# Replacements in a minibinder against a DUF2378 family protein

The target is a bacterial DUF2378 family protein.

Target sequence: MVELRGKFIFLTCSLMGLYKTKQEEADQIIKEKTGKGFKELDPEGWYDLEIYRAVVEKYREASISKDRAYTTLGQKIYPTIHATVGLPKHLLENPLEFLKFEAEGYKENVRGDGIIPRKFLKTVEGEVIIQAINPDIIDKTVEGVFMGIMDLCQVKNYKIEKLEDSTYRITWSK

Starting binder: SKEEKNKAIFQYISLMMSLLAKLARIASSIAKKKAKDDDDDDDDVYKLKKKAKRIAKRMKRIRKKFEKKLKELE

In silico complex, binder last:
């Protein structure tokens, strides 16, 4: 069984605020599985990844562009966290530091059978190659997560290229 | 250490998200009371708005303490 911290379920459900019917459907799933609504979830609590999958699918159903919905969700995660709580400047100023923070966050926020930590294969100025092996639903969002990190760092001309074996080449210029 | 710095950031995010969840619940309660348009609801709305302001002030204090902690970990 794979589990994920409640703050990501809360965040995803919150992002459906303009789509009230789908947000209510997602909230009902959360209530059925946990006994409480999304606003009552413990952000540090461990919840079945299948609850997160169900909520993400409601987000996808609400989205205009179904094919991009997973990437779009991923892309909103860290910018929304920053807009709401404020992330420290050292992450916003350095894509490598933020990507390392994401890698530590994956280990901190996802647990269970078959969870493999991120692995940095290359870290040079303007280029990172990172292996990011994820459970299926998280894997659908991970490219978006990297895009959101790069967006926050306000770097020029960034590119994210998916390579073989769940590996990503991320390049940018200042 | 960088591991200590990242752990502090994760704890900060989770604490702030907990407070945001409380604010979301207060907003929902205010919306319900305004839909009823009851005199007792006006007094309850005022108390709920005060609670939300206290939570927002607490979030600002937590941000300041977090910024200090990050500098100490450098």
């Amino acid at each position: 069984m794979v589990e994920l911290r409640g703050k990501f379920i809360f965040l995803t459900c919150s992002l459906m605020g303009l789509y009230k019917t789908k947000q209510e459907e997602a909230d009902q799933i959360i209530k059925e599985k946990t006994g409480k609504g999304f606003k009552e979830l413990d952000p540090e609590g461990w919840y079945d990844l299948e609850i997160y999958r169900a909520v993400v699918e409601k987000y996808r159903e609400a989205s205009i562009s179904k094919d991009r919905a997973y990437t779009t969700l991923g892309q909103k995660i860290y910018p929304t966290i920053h807009a709401t709580v404020g992330l420290p400047k050292h992450l916003l100023e350095n894509p490598l530091e933020f990507l390392k923070f994401e890698a530590e966050g994956y280990k901190e926020n996802v647990r269970g059978d078959g969870i493999i930590p991120r692995k940095f294969l290359k870290t040079v100025e303007g280029e990172v190659i990172i292996q990011a092996i994820n459970p299926d639903i998280i894997d659908k969002t991970v490219e978006g997560v990297f895009m959101g990190i790069m967006d926050l760092c306000q770097v020029k001309n960034y590119k994210i290229e998916k390579l073989e074996d769940s590996t990503y080449r991320i390049t940018w210029s200042k | 250490s960088k591991e200590e710095k990242n752990k502090a950031i994760f704890q900060y995010i989770s604490l702030m998200m907990s407070l945001l969840a409380k604010l979301a619940r207060i907003a929902s309660s205010i919306a319900k009371k305004k839909a009823k348009d009851d005199d007792d609801d006006d007094d309850d709305v005022y108390k709920l708005k005060k609670k939300a302001k206290r939570i927002a002030k607490r979030m600002k204090r937590i941000r300041k303490k977090f910024e200090k902690k990050l500098k100490e970990l450098e």

However plausible they look, all structures and binding effects here are computed, not measured.

## Trial 1: p.Leu20Arg + p.Ala24Gly

Q: How do these helix 1 replacements compare with the template, the best design so far?

A: No real change is predicted, so the starting design remains the template. Arg20 rests on target Thr84, which leucine only grazed, while Gly24 nearly loses alanine's contact with target Lys39. Gain and loss may cancel.

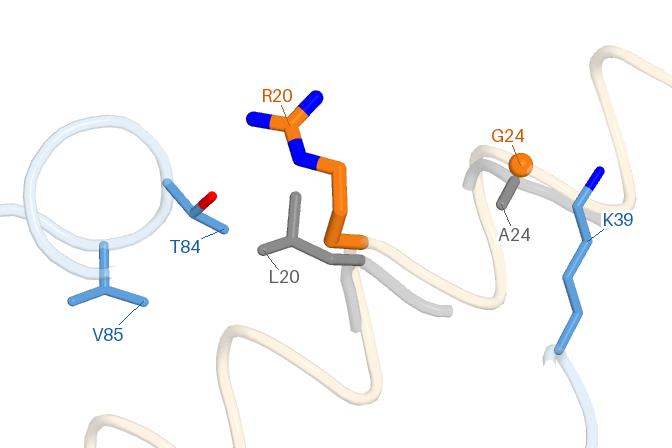
p.Leu20Arg + p.Ala24Gly near target Lys39, Thr84 and Val85, with old side chains gray, new ones orange and target residues blue. Here and below, any dashes link polar atoms that lie close in one sampled model; a bond that most other predictions lack is treated as absent in the text.

## Trial 2: p.Asn6Trp + p.Ile13Trp

Q: What do two tryptophans in helix 1 do?

A: They are predicted to destabilize the complex severely and are dropped. Trp6 leaves target Phe101 for Lys100 and Glu104. Trp13 keeps target Ile81 and Phe101 but trades Leu87 for Lys7, Phe8 and Tyr78. Binder Lys2 loses its salt bridge to target Glu97, so the bulk may displace the helix.

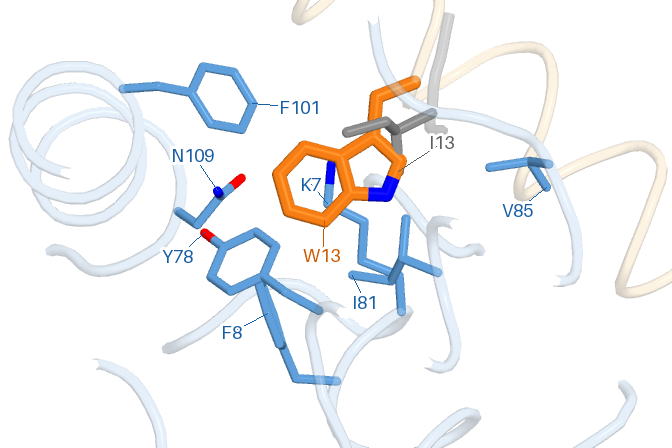
p.Ile13Trp with target Lys7, Phe8, Tyr78, Ile81 and Phe101.

## Trial 3: p.Arg63Asn + p.Phe66Tyr

Q: How does helix 2 take an amide and a phenol?

A: The pair is expected to hurt badly, and the template stands. Asn63 lacks arginine's hydrogen bond to the target Val85 backbone, and Tyr66 only brushes target Pro88, where phenylalanine packed. Binder Tyr12 also loses its bond to target Gly86, suggesting a looser hold on this loop.

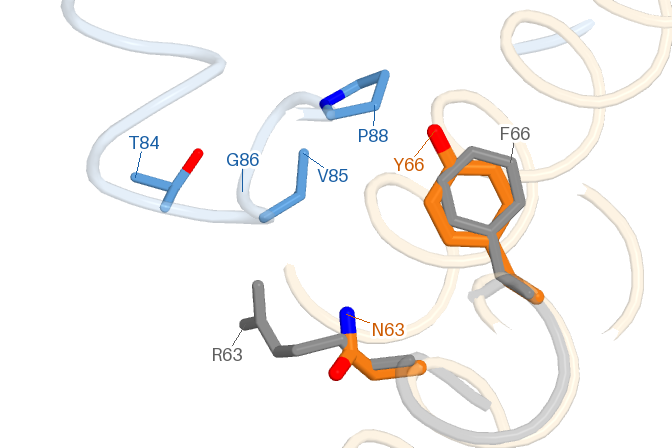
p.Arg63Asn + p.Phe66Tyr with target Val85, Gly86 and Pro88.

## Trial 4: p.Ile9Asp + p.Phe66Pro

Q: What follows from aspartate in helix 1 and proline in helix 2?

A: Strong destabilization is predicted, so neither stays. Asp9 adds a hydrogen bond to target His90 but puts charge against nonpolar Pro88 and Phe101, isoleucine's former partners. Pro66 loses target Pro88 and may distort its own helix.

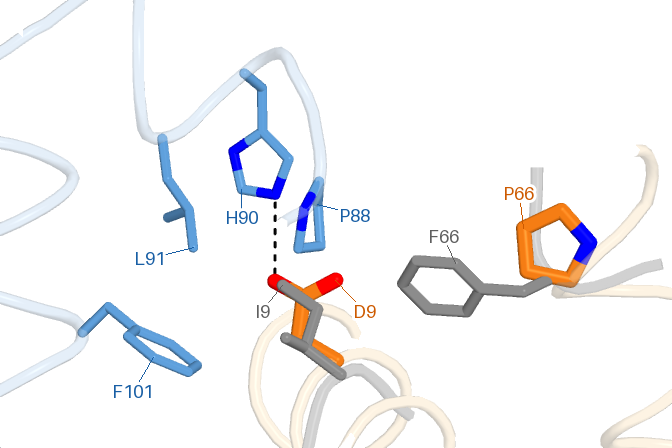
p.Ile9Asp + p.Phe66Pro with target Pro88, His90 and Phe101.

## Trial 5: p.Ser14Lys + p.Ala24Asp

Q: What about adding opposite charges to helix 1?

A: This is expected to hurt and is discarded. Lys14 still touches target Glu44 but loses serine's hydrogen bonds to it and Lys7. Asp24, like alanine, lies against target Lys39. Neither forms a salt bridge, so the charges may bring little reward.

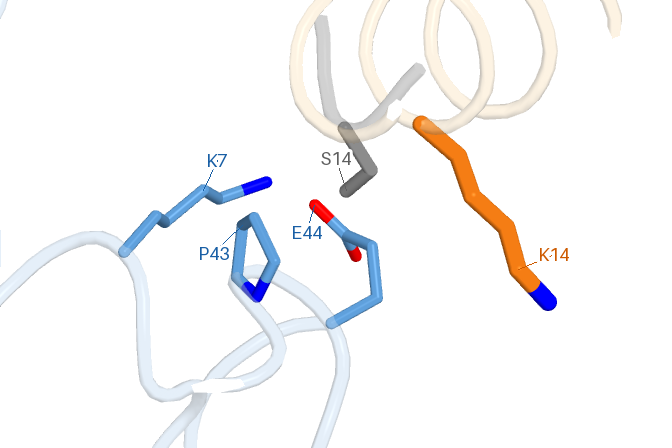
p.Ser14Lys with target Lys7, Pro43 and Glu44.

## Trial 6: p.Ser14Ala + p.Arg63Lys

Q: How does the binder fare with one conservative replacement in each helix?

A: Predicted stability is about level, and the template stays. Ala14 touches target Glu44 without serine's hydrogen bonds, and Lys63 gives up the bond to target Val85. These bonds appear dispensable here.

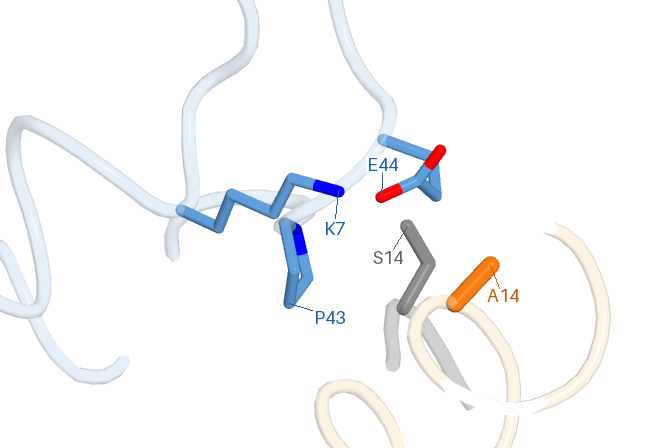
p.Ser14Ala with target Lys7, Pro43 and Glu44.

## Trial 7: p.Lys5Ser + p.Phe66Tyr

Q: What happens when Tyr66 comes with serine early in helix 1?

A: The combination is predicted to destabilize the complex and is set aside. Ser5 loses lysine's contact with target His90, and Tyr66 again scarcely meets target Pro88. Either loss could be responsible.

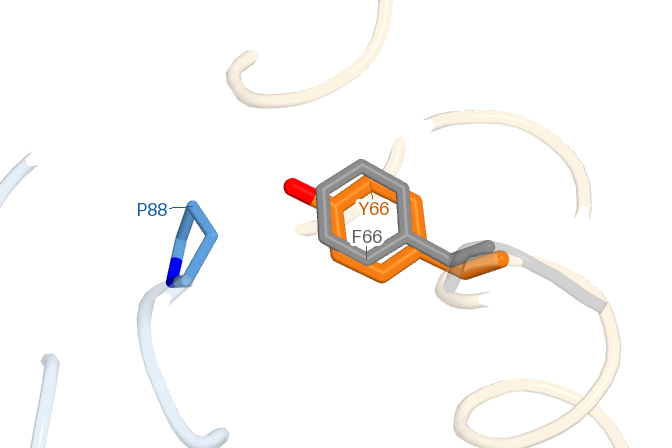
p.Phe66Tyr with target Pro88.

## Trial 8: p.Ile9Trp + p.Ser14Arg

Q: What is the effect of enlarging these helix 1 side chains?

A: It is expected to hurt greatly, leaving the template unchanged. The model cannot place this binder reliably, so its contacts are unknown. Crowding is conceivable where Ile9 met target Pro88 and Phe101, or where Ser14 met target Lys7 and Glu44.

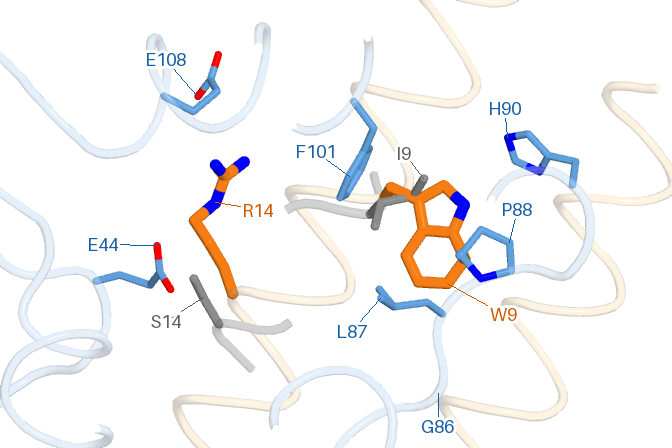
p.Ile9Trp + p.Ser14Arg with target Glu44, Pro88 and Phe101.

## Trial 9: p.Leu20Val + p.Ala21Leu

Q: What if one helix 1 residue shrinks while its neighbour grows?

A: The predicted effect is neutral, and neither is kept. Val20 settles on target Thr84, and Leu21 extends alanine's contact with target Phe10 to Lys39 and Pro43. Losses elsewhere, including binder Asn6 against target Phe101, may offset this.

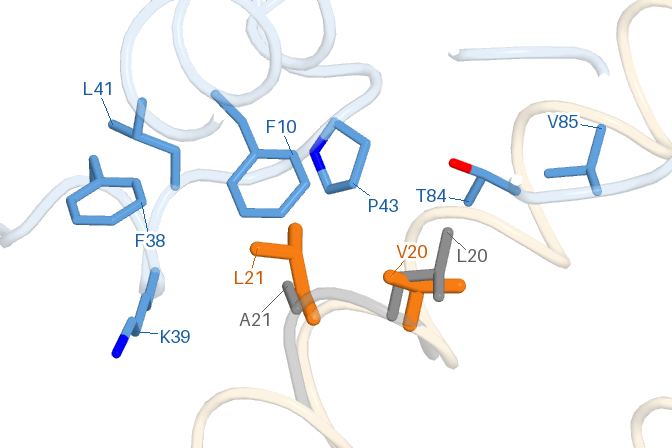
p.Leu20Val + p.Ala21Leu with target Phe10, Lys39, Pro43 and Thr84.

## Trial 10: p.Ser14Gly + p.Ser18Lys

Q: What comes of replacing two serines a turn apart in helix 1?

A: The pair is predicted to stabilize the complex and enters the template. Gly14 gives up serine's hydrogen bonds and hardly touches target Glu44. Lys18 keeps target Pro43 and now reaches Glu44. A long, positive side chain may suit this acidic loop from position 18, with glycine making room, but neither is tested alone.

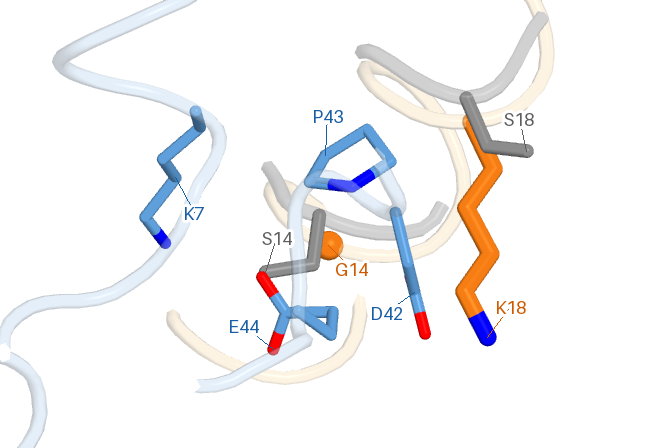
p.Ser14Gly + p.Ser18Lys with target Lys7, Asp42, Pro43 and Glu44.

## Trial 11: p.Met17Phe + p.Leu70Val

Q: How does the new template respond to a nonpolar replacement in each helix?

A: It is expected neither to help nor to hurt, so both are dropped. Phe17 retains methionine's contacts with target Lys7, Phe10 and Pro43, exchanging Leu11 for Ile81 and Val85. Val70, like leucine, sits on target Pro88.

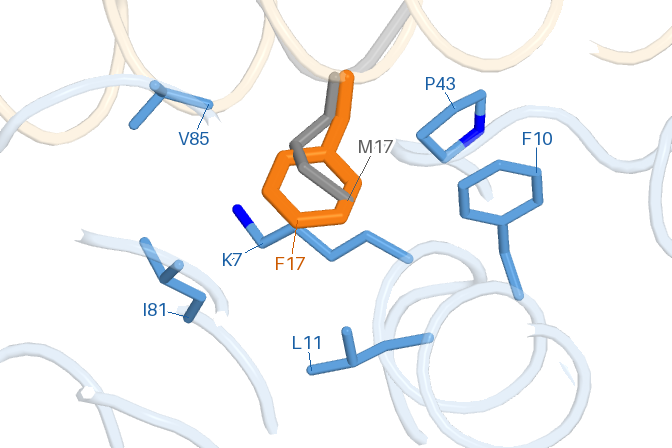
p.Met17Phe with target Lys7, Phe10, Leu11, Pro43, Ile81 and Val85.

## Trial 12: p.Arg63Leu + p.Phe66Trp

Q: What do leucine and tryptophan do in helix 2?

A: They are predicted to destabilize the complex sharply and are discarded. Leu63 lets go of target Val85, although Trp66 still meets target Pro88. Binder Tyr12 loses its bond to target Gly86, and binder Phe10 leaves target Glu104 and Glu108, suggesting that the disturbance spreads to helix 1.

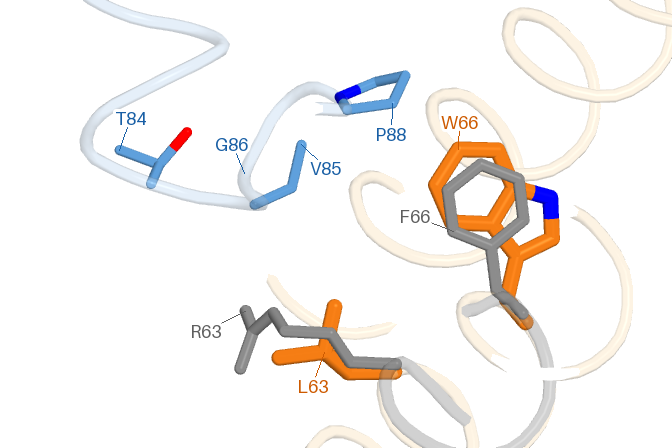
p.Arg63Leu + p.Phe66Trp with target Val85, Gly86 and Pro88.

## Trial 13: p.Ile9Met + p.Tyr12Leu

Q: How do methionine and leucine fare in helix 1?

A: They are expected to hurt, so the template holds. Met9 adds target Leu87 to isoleucine's contacts, but binder Ile13 loses that residue and binder Phe66 loses target Pro88. Leu12 touches target Val85 without tyrosine's hydrogen bonds to the Val85 and Gly86 backbone. The rearranged packing may fit less well.

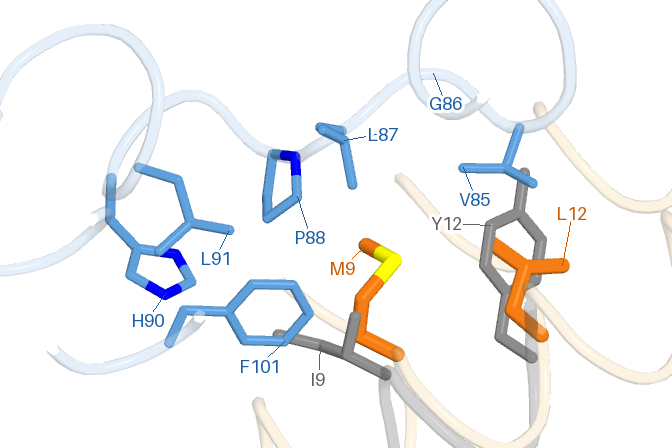
p.Ile9Met + p.Tyr12Leu with target Val85, Gly86, Leu87 and Pro88.

## Trial 14: p.Ile9Thr + p.Met17Phe

Q: What results when Phe17 comes with threonine two turns earlier?

A: Stabilization of the complex is predicted, and both join the template. Thr9 keeps isoleucine's contacts with target Pro88 and Phe101, while Phe17 again reaches target Ile81 and Val85. Since Phe17 was neutral alongside Val70, either Thr9 contributes or Val70 masked a benefit. The contacts do not settle which.

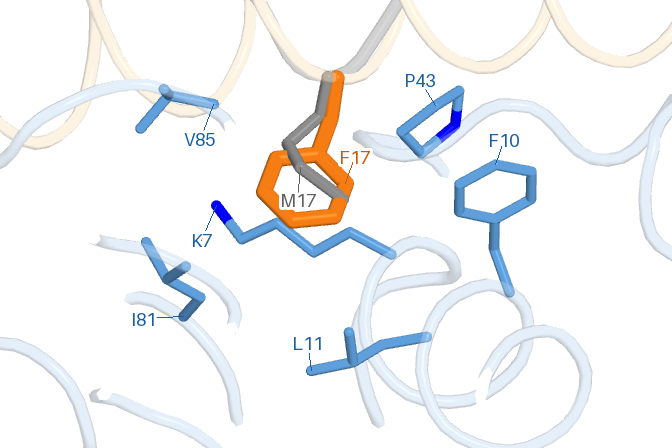
p.Met17Phe with target Lys7, Phe10, Pro43, Ile81 and Val85.

## Trial 15: p.Phe10Tyr + p.Phe17Ile

Q: What follows from replacing both phenylalanines of helix 1?

A: This is predicted to destabilize the complex and is not adopted. Tyr10 gains hydrogen bonds to the backbone of target Phe101 and Gly105 but loses Glu108. Ile17 loses target Ile81 and Val85. The new bonds apparently cannot repay the lost packing.

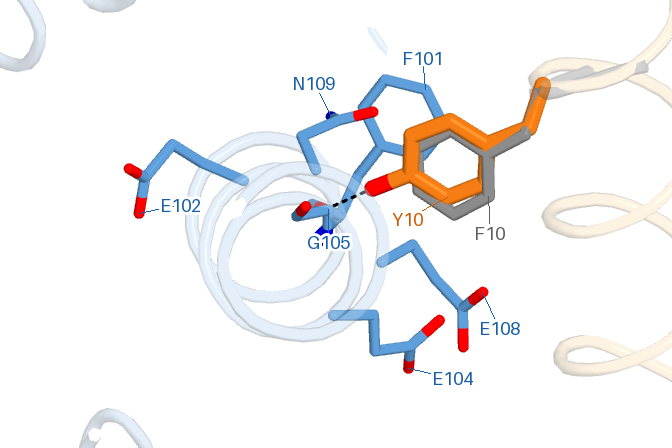
p.Phe10Tyr with target Phe101, Glu104, Gly105 and Glu108.

## Trial 16: p.Tyr12Glu + p.Lys18Arg

Q: How do glutamate and arginine affect helix 1?

A: Little change is expected, and the template is retained. Glu12 forfeits tyrosine's backbone bonds and only skims target Val85. Arg18 keeps lysine's contacts and adds a salt bridge to target Asp42, perhaps compensating.

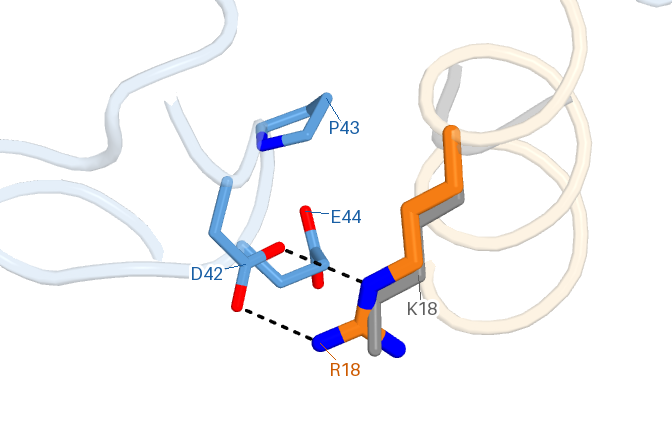
p.Lys18Arg with target Asp42, Pro43 and Glu44.

## Trial 17: p.Met16Phe + p.Phe66Ala

Q: What if helix 1 gains a ring while helix 2 gives one up?

A: The exchange is expected to hurt and is dropped. Phe16 adds target Thr84 to methionine's contact with Val85, but Ala66 no longer reaches target Pro88, plausibly the greater effect.

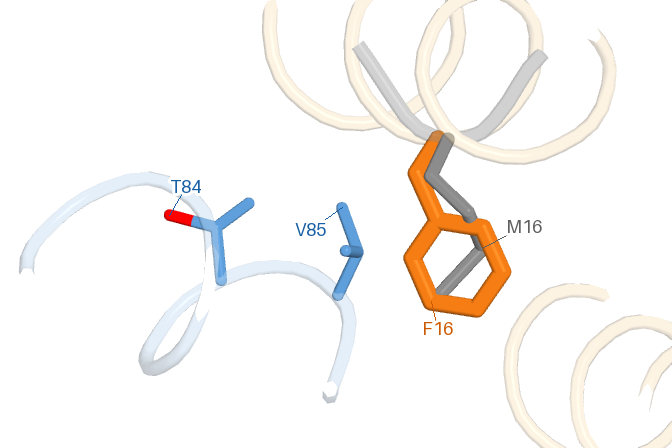
p.Met16Phe with target Thr84 and Val85.

## The resulting design

The best design carries p.Ile9Thr + p.Ser14Gly + p.Met17Phe + p.Ser18Lys. It is predicted to form a more stable complex than the starting binder, with a confidently modelled interface.

Final binder: SKEEKNKATFQYIGLMFKLLAKLARIASSIAKKKAKDDDDDDDDVYKLKKKAKRIAKRMKRIRKKFEKKLKELE

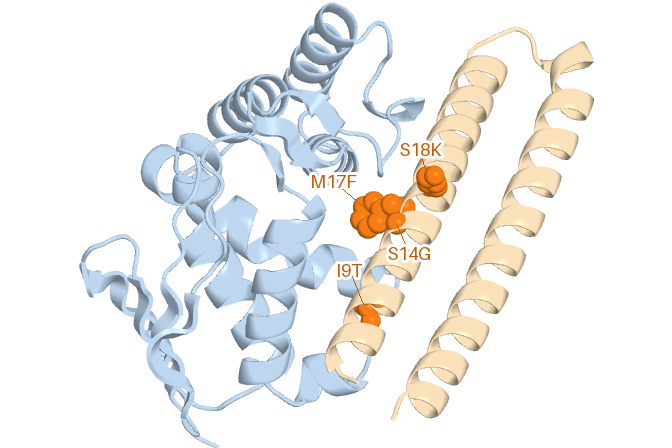
The final complex, with the target pale blue, the binder pale orange and replaced side chains as orange spheres.

## What the target wants

The predictions favor a largely nonpolar helix 1 face: compact, uncharged Thr9 against target Pro88 and Phe101, binder Phe10 over target Phe101 and Gly105, Ile13 against target Leu87 and Phe101, and Phe17 spanning target Phe10, Ile81 and Val85. At the target's Asp42–Glu44 loop, they favor a small residue at binder position 14 and a long, positive one at 18.

Binder Tyr12 and Arg63 hydrogen-bond to the target backbone around Val85, though each can be replaced in a neutral pair. Binder Phe66 on target Pro88 looks worth preserving, since every pair replacing it is expected to hurt. Binder positions 20, 21 and 70 seem more tolerant.

Because all replacements come in pairs, the cautions are tentative: the predictions favor avoiding tryptophan at binder positions 6, 9 and 13, aspartate at 9, long positive side chains at 14, and asparagine or leucine at 63.